The target was a quercetin dioxygenase-like cupin family protein from Actinomycetota.

Target sequence: MTEQQNSGLVGPDGEPIAAHDNTHLVGPDGKPVSLGSVGQNILLENEFVRVWEIDLQPGQKQPWHQHVNPYLVVAIEAADNRIDALIGGDPRLVHEPAGGVIYREPGEVHMLTNRGDSRYVSRLIELKFLGENRA

Starting nanobody (VHH) binder, numbered sequentially along the chain: DVQLVESGGGLVQAGGSLRLSCAASGFTVNDYIMYWGRQAPGKGREWVSGILGGSDITAYASSVKGRFTISRDNAKNTLYLQMNNLKPEDTALYYCARRDSADIESLSSYWGQGTQVTVSS

All structures and effects on binding were computed rather than measured.

The first step substituted I to F at position 57 in the binder's CDR2 and L to A at position 107 in CDR3. For this variant, the predicted strength of binding grew. I57 had packed against target I87, whereas F57 also reached target G107 and E108, although binder L52 lost its packing on I87. Binder position 107 made no steady contact before or after. The broader aromatic surface may have helped, but neither substitution was tested alone. Both entered the baseline, the best design so far, on which the next step was built.

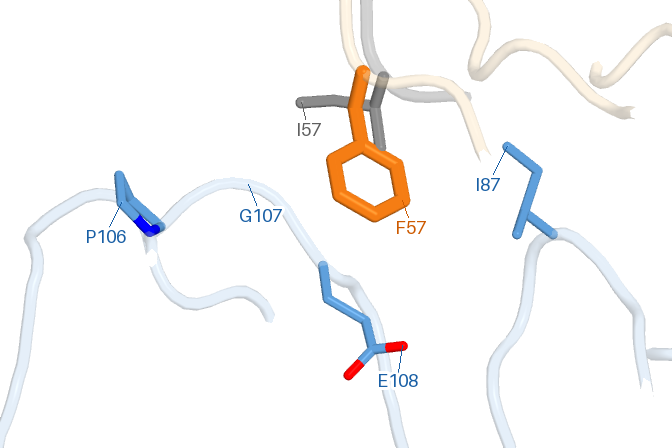
I to F at position 57 beside target I87, P106, G107 and E108, with the old side chain gray, the new one orange and target residues blue. Each close-up shows one of several predicted models, with close polar atoms joined by dashes; only those that persist from model to model count as bonds in the text.

In the computational screen, R to D at position 99 in CDR3 was predicted to weaken binding greatly. Binder R99 had hydrogen-bonded to the backbone of target V26, L86 and I87 and rested against V26 and G27. The variant could not be placed reliably, plausibly because the short, acidic side chain could not donate hydrogen bonds to backbone carbonyls. R99 was retained.

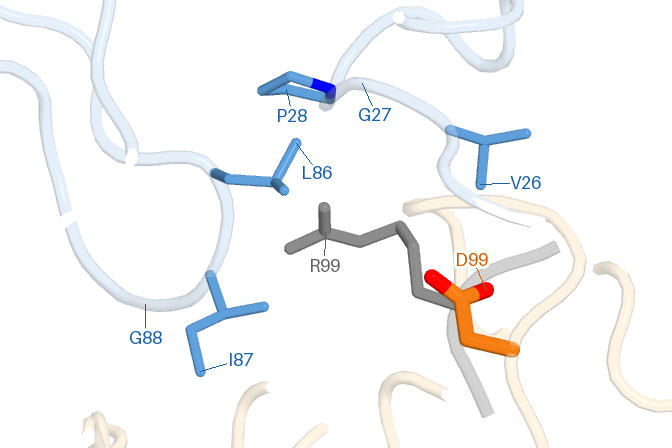
R to D at position 99, with target V26, G27, L86 and I87.

Substituting L to I at position 52 in CDR2 and S to N at position 101 in CDR3 was expected to weaken binding severely. Binder L52 had only grazed target Q66, L86, I87, G107 and V109, and binder S101 had brushed target V26 and G30. These light contacts did not explain why no dependable pose emerged. The baseline stood.

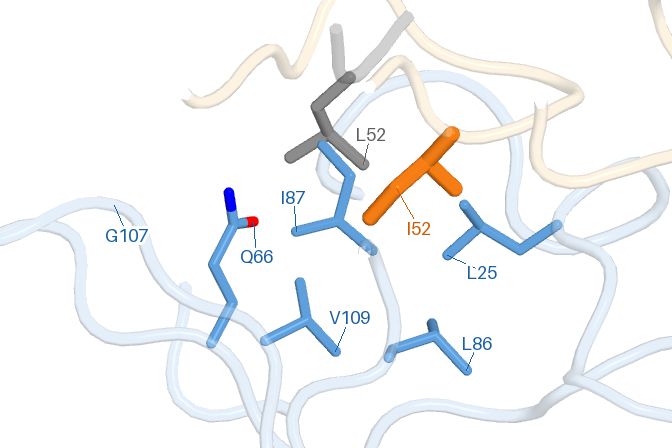
L to I at position 52, among target Q66, L86, I87, G107 and V109.

With N to H at position 30 in CDR1 and R to V at position 99, modelled binding deteriorated sharply versus the baseline. Binder N30 had lacked steady contacts, whereas valine could not reproduce the hydrogen bonds from R99 to the target backbone. That loss seemed the likelier cause of the uncertain pose, though the effects were not separated. Neither substitution was kept.

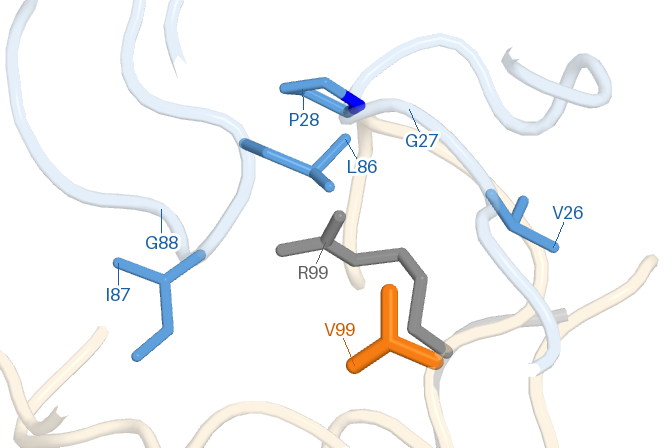
R to V at position 99, overlaid on the earlier pose near target V26, L86 and I87.

Under A to G at position 102 in CDR3, the predicted interface became neither appreciably stronger nor weaker. Binder A102 had lightly touched target D29 and G30, and the glycine formed a backbone-to-backbone hydrogen bond with G30. Greater loop flexibility may have offset that bond. The baseline kept alanine.

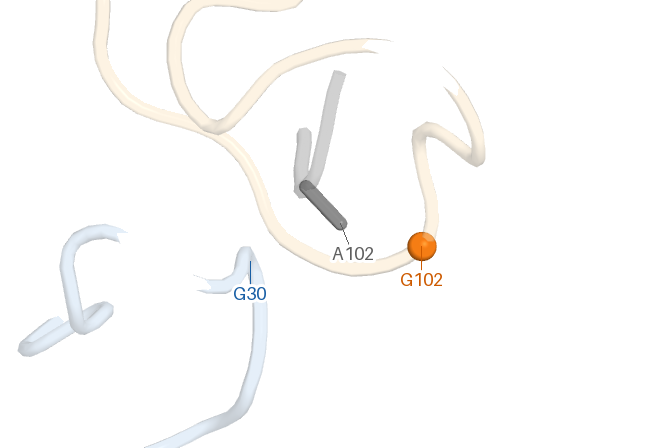
A to G at position 102 near target G30, with the old binder overlaid on the new pose.

The computed outcome of G to Y at position 53 in CDR2 was a loss of binding. The glycine had made no steady contact, while Y53 packed against target H20 and L25. Binder Y32 also gained a hydrogen bond to target H24, and binder L52 gained packing on target V109. The added contacts did not account for the decline, although fitting a bulky ring here may have carried a cost. The substitution was discarded.

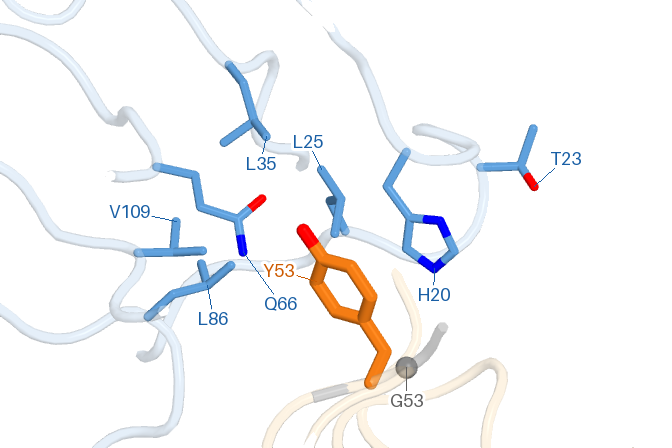
G to Y at position 53, with target H20, T23, L25 and V109.

For the variant with G to P at position 53 and F to M at position 57, predicted binding persisted at about the baseline level. Unlike glycine, P53 lay against target T23 and L25, while M57 kept the packing on target G107 but lost that on I87 and E108. Binder I33 and L52 gained packing on target L25 and I87, respectively. Gains and losses may have cancelled, and the pair was not carried forward.

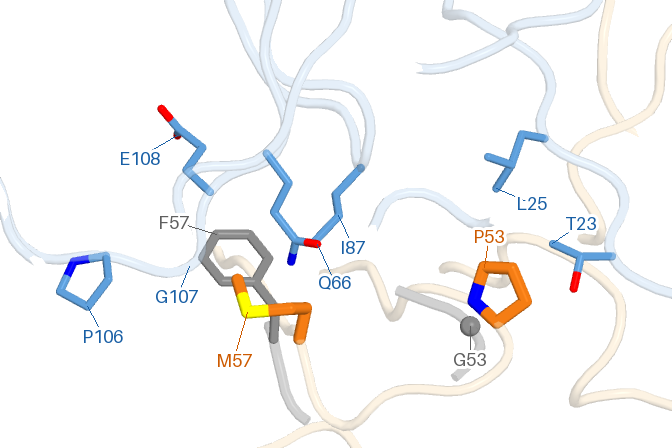
G to P at position 53 and F to M at position 57, with target T23, L25, I87, G107 and E108.

In the next step, G to L at position 50 in CDR2 and R to E at position 99 were predicted to weaken binding greatly. Binder G50 had just grazed target I87, and the variant had no reliable placement. Leucine may have crowded that spot, and glutamate was poorly suited to the target backbone groups that had accepted hydrogen bonds from R99. Either could have contributed, and both were dropped.

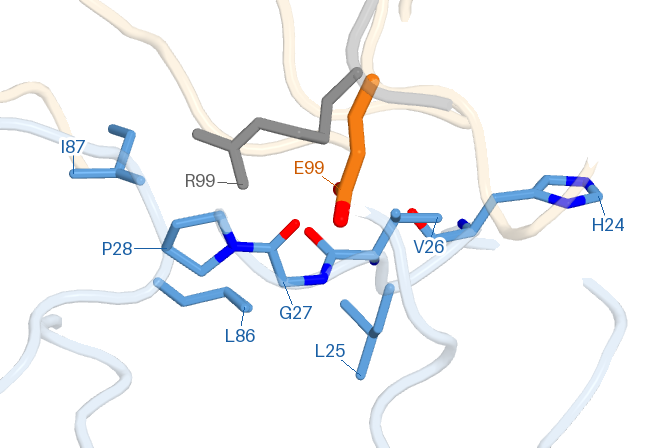
R to E at position 99, overlaid on the earlier pose near target V26, G27, L86 and I87.

The expectation for I to R at position 33 in CDR1 was much weaker binding. Binder I33 had sat against target L86 and I87, and no convincing complex was obtained with arginine. A long, charged side chain probably fitted badly on this nonpolar patch. The baseline was unchanged.

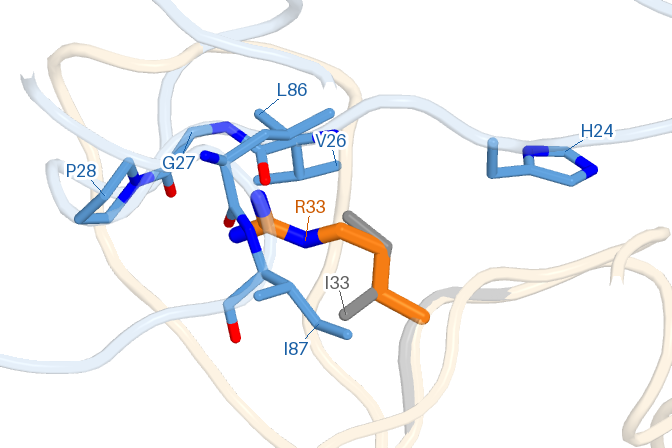
I to R at position 33, overlaid on the earlier pose near target V26, L86 and I87.

With S to R at position 101, computed binding fell far below the baseline. Binder S101 had made only glancing contact with target V26 and G30, yet the variant's pose was uncertain. The site may have had room only for a small residue, though the contacts alone did not establish this. Serine stayed.

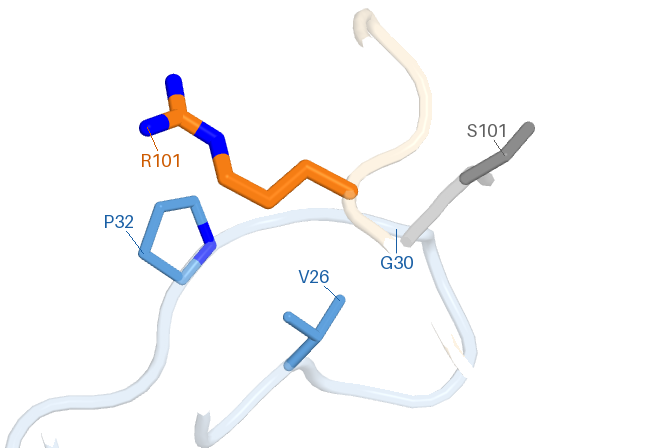
S to R at position 101, with target V26, G30 and P32.

Under Y to H at position 32 in CDR1 and D to A at position 100 in CDR3, the modelled interface became far weaker. Binder Y32 had packed against target H24, and binder D100 had skimmed target V26 and G30. The variant could not be positioned with confidence. Reduced aromatic packing or an altered CDR3 shape might have been responsible, and neither substitution was adopted.

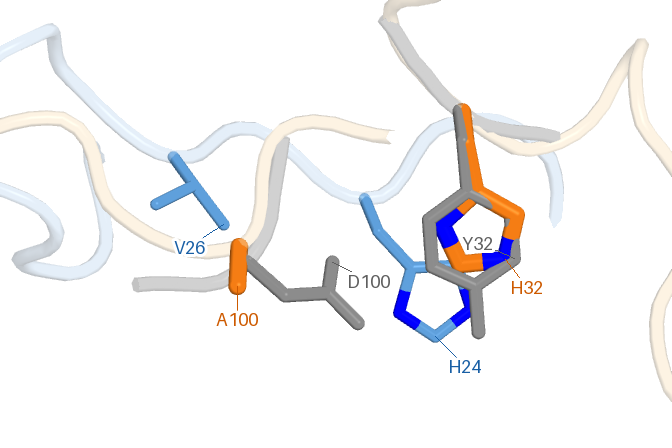
Y to H at position 32 and D to A at position 100, overlaid on the earlier pose near target H24 and V26.

The predicted outcome of I to V at position 33 was a loss of binding. Isoleucine had reached both target L86 and I87, whereas valine reached only I87, and the pose shifted. Together with the arginine result, this suggested that the position needed both nonpolar character and sufficient length. I33 was retained.

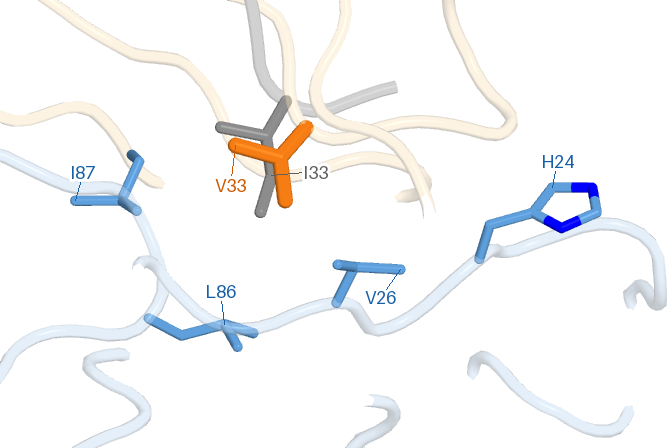
I to V at position 33, with target H24, V26, L86 and I87.

For F to Y at position 57, the computed strength of binding shrank. Y57 kept packing on target I87 and G107, exchanged E108 for L9, I17 and V109, and hydrogen-bonded to the G107 backbone. Binder L52 also regained packing on target I87. However, the pose shifted, and binder R99 lost its hydrogen bonds to target V26 and I87 and its packing on V26. Accommodating the hydroxyl apparently cost more at R99 than it gained locally, so F57 remained.

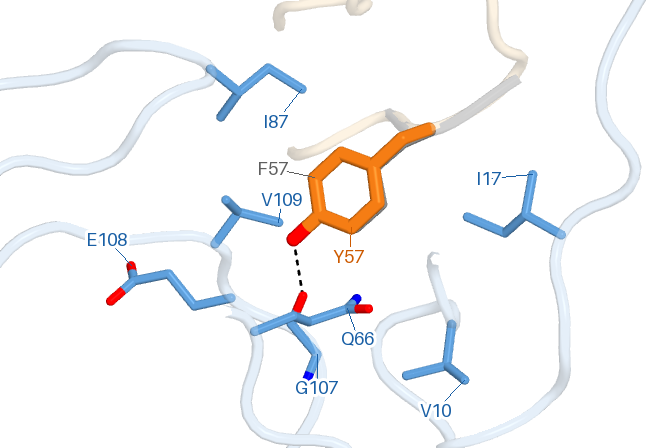
F to Y at position 57 near target I17, I87, G107 and V109, with the old binder overlaid on the new pose.

In the screen, A to F at position 59 in CDR2 and R to V at position 99 were predicted to weaken binding severely. Binder A59 had rested on target I87, and the variant yielded no trustworthy pose. Losing the hydrogen bonds of R99 was again a plausible cause, leaving the effect of the larger residue at position 59 unresolved. Both were set aside.

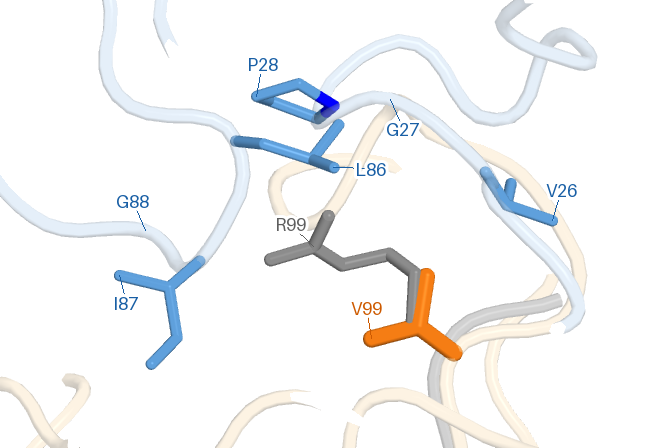
R to V at position 99, overlaid on the earlier pose near target V26, G27, L86 and I87.

Substituting G to P at position 53 and G to R at position 54, both in CDR2, was expected to strengthen binding. Neither glycine had made steady contact. P53 now packed against target T23 and L25, while R54, with its long stem and polar tip, lay against target I17 and H20 and hydrogen-bonded to T23. Binder Y32 gained a hydrogen bond to target H24, and packing on target I87 was gained by binder L52 and lost by I33. The pair plausibly helped by engaging more of the target's N-terminal region, with proline perhaps stiffening the loop, but neither was tested alone. Both joined the baseline.

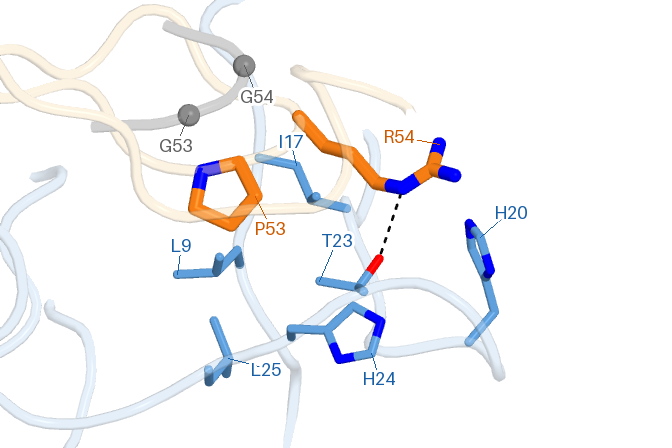
G to P at position 53 and G to R at position 54, with target I17, H20, T23 and L25.

With I to R at position 33 and F to Y at position 57, modelled binding deteriorated steeply versus the baseline. Binder I33 had contacted target L86, and F57 had covered target I87, G107 and E108. Each substitution had been unfavorable alone, and together they gave no reliable pose, perhaps chiefly because arginine again faced a nonpolar patch. Neither was kept.

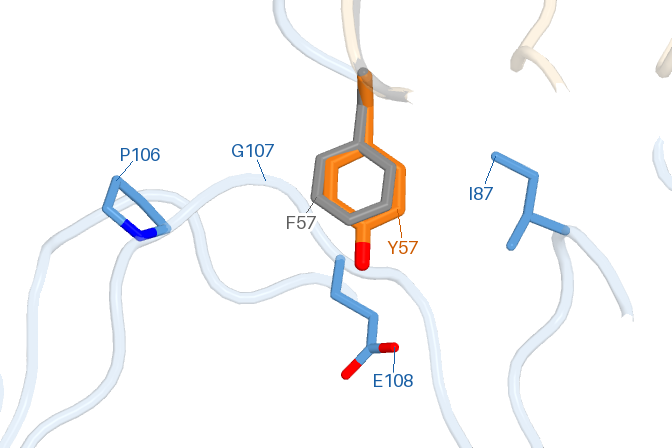
F to Y at position 57, overlaid on the earlier pose near target I87, P106, G107 and E108.

Under M to T at position 34 in CDR1, the predicted interface became stronger. Neither residue touched the target steadily, so the contacts did not explain the gain. The smaller side chain may have adjusted how CDR1 presented its neighbors, Y32 and I33. T34 entered the baseline.

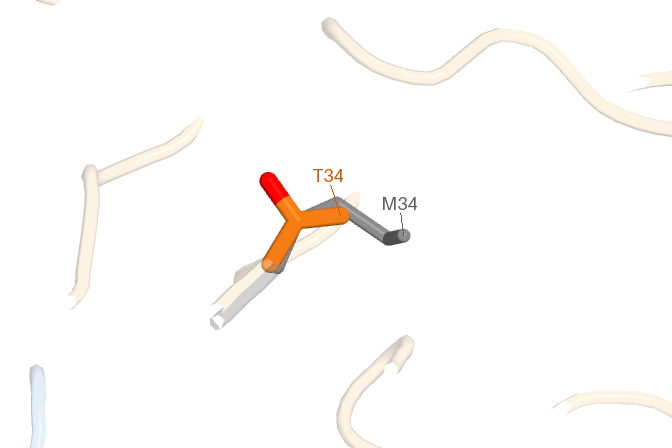
M to T at position 34, with no target residue close enough to be drawn.

The computed outcome of G to S at position 50 and S to N at position 101 was a large loss of binding. Binder G50 had brushed target I87, and S101 had grazed target V26, G30 and P32. The pose was uncertain, as with every enlargement at position 101, which suggested limited room there, although serine at position 50 could also have contributed. Both were discarded.

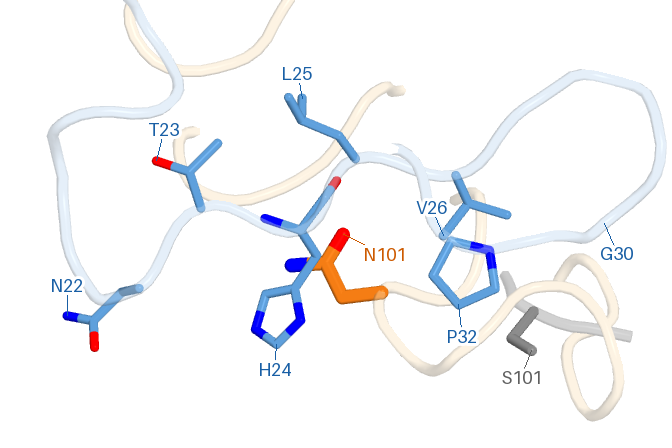
S to N at position 101, overlaid on the earlier pose near target H24, V26, G30 and P32.

The best design overall carried M to T at position 34, G to P at position 53, G to R at position 54, I to F at position 57 and L to A at position 107. It was modelled with confidence and predicted to bind far better than the starting nanobody.

Final sequence: DVQLVESGGGLVQAGGSLRLSCAASGFTVNDYITYWGRQAPGKGREWVSGILPRSDFTAYASSVKGRFTISRDNAKNTLYLQMNNLKPEDTALYYCARRDSADIESASSYWGQGTQVTVSS

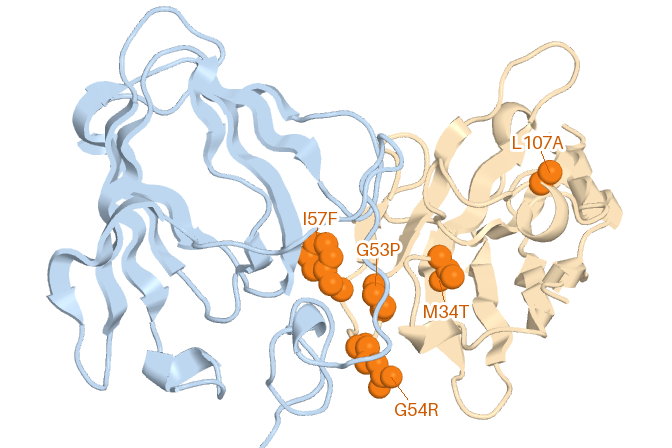
The whole final complex, with the target pale blue, the binder pale orange and side chains that differ from the start as orange spheres.

The predictions favored a binder that bridged the target's L86 to G89 loop and its N-terminal region. Arginine at binder position 99 appeared central, donating hydrogen bonds to the backbone of both segments. Nonpolar packing surrounded it, with binder I33 on target L86 and binder W47, L52, F57 and A59 on target I87. Isoleucine was preferred at position 33, and an aromatic ring without a hydroxyl at position 57, where it extended to target G107 and E108. Binder D31 and Y32 held target H24, the P53 and R54 pair reached target I17, H20, T23 and L25, and threonine was favored just off the interface at position 34.

The predictions disfavored variants with acidic residues or valine at binder position 99, a shorter or charged residue at 33, tyrosine at 53 or 57, and larger residues at 101. Substitutions at 50, 52, 32 and 100 also accompanied large losses, but were tested only in pairs. Added contacts did not by themselves improve predicted binding, particularly when they came at the expense of the hydrogen bonds from R99.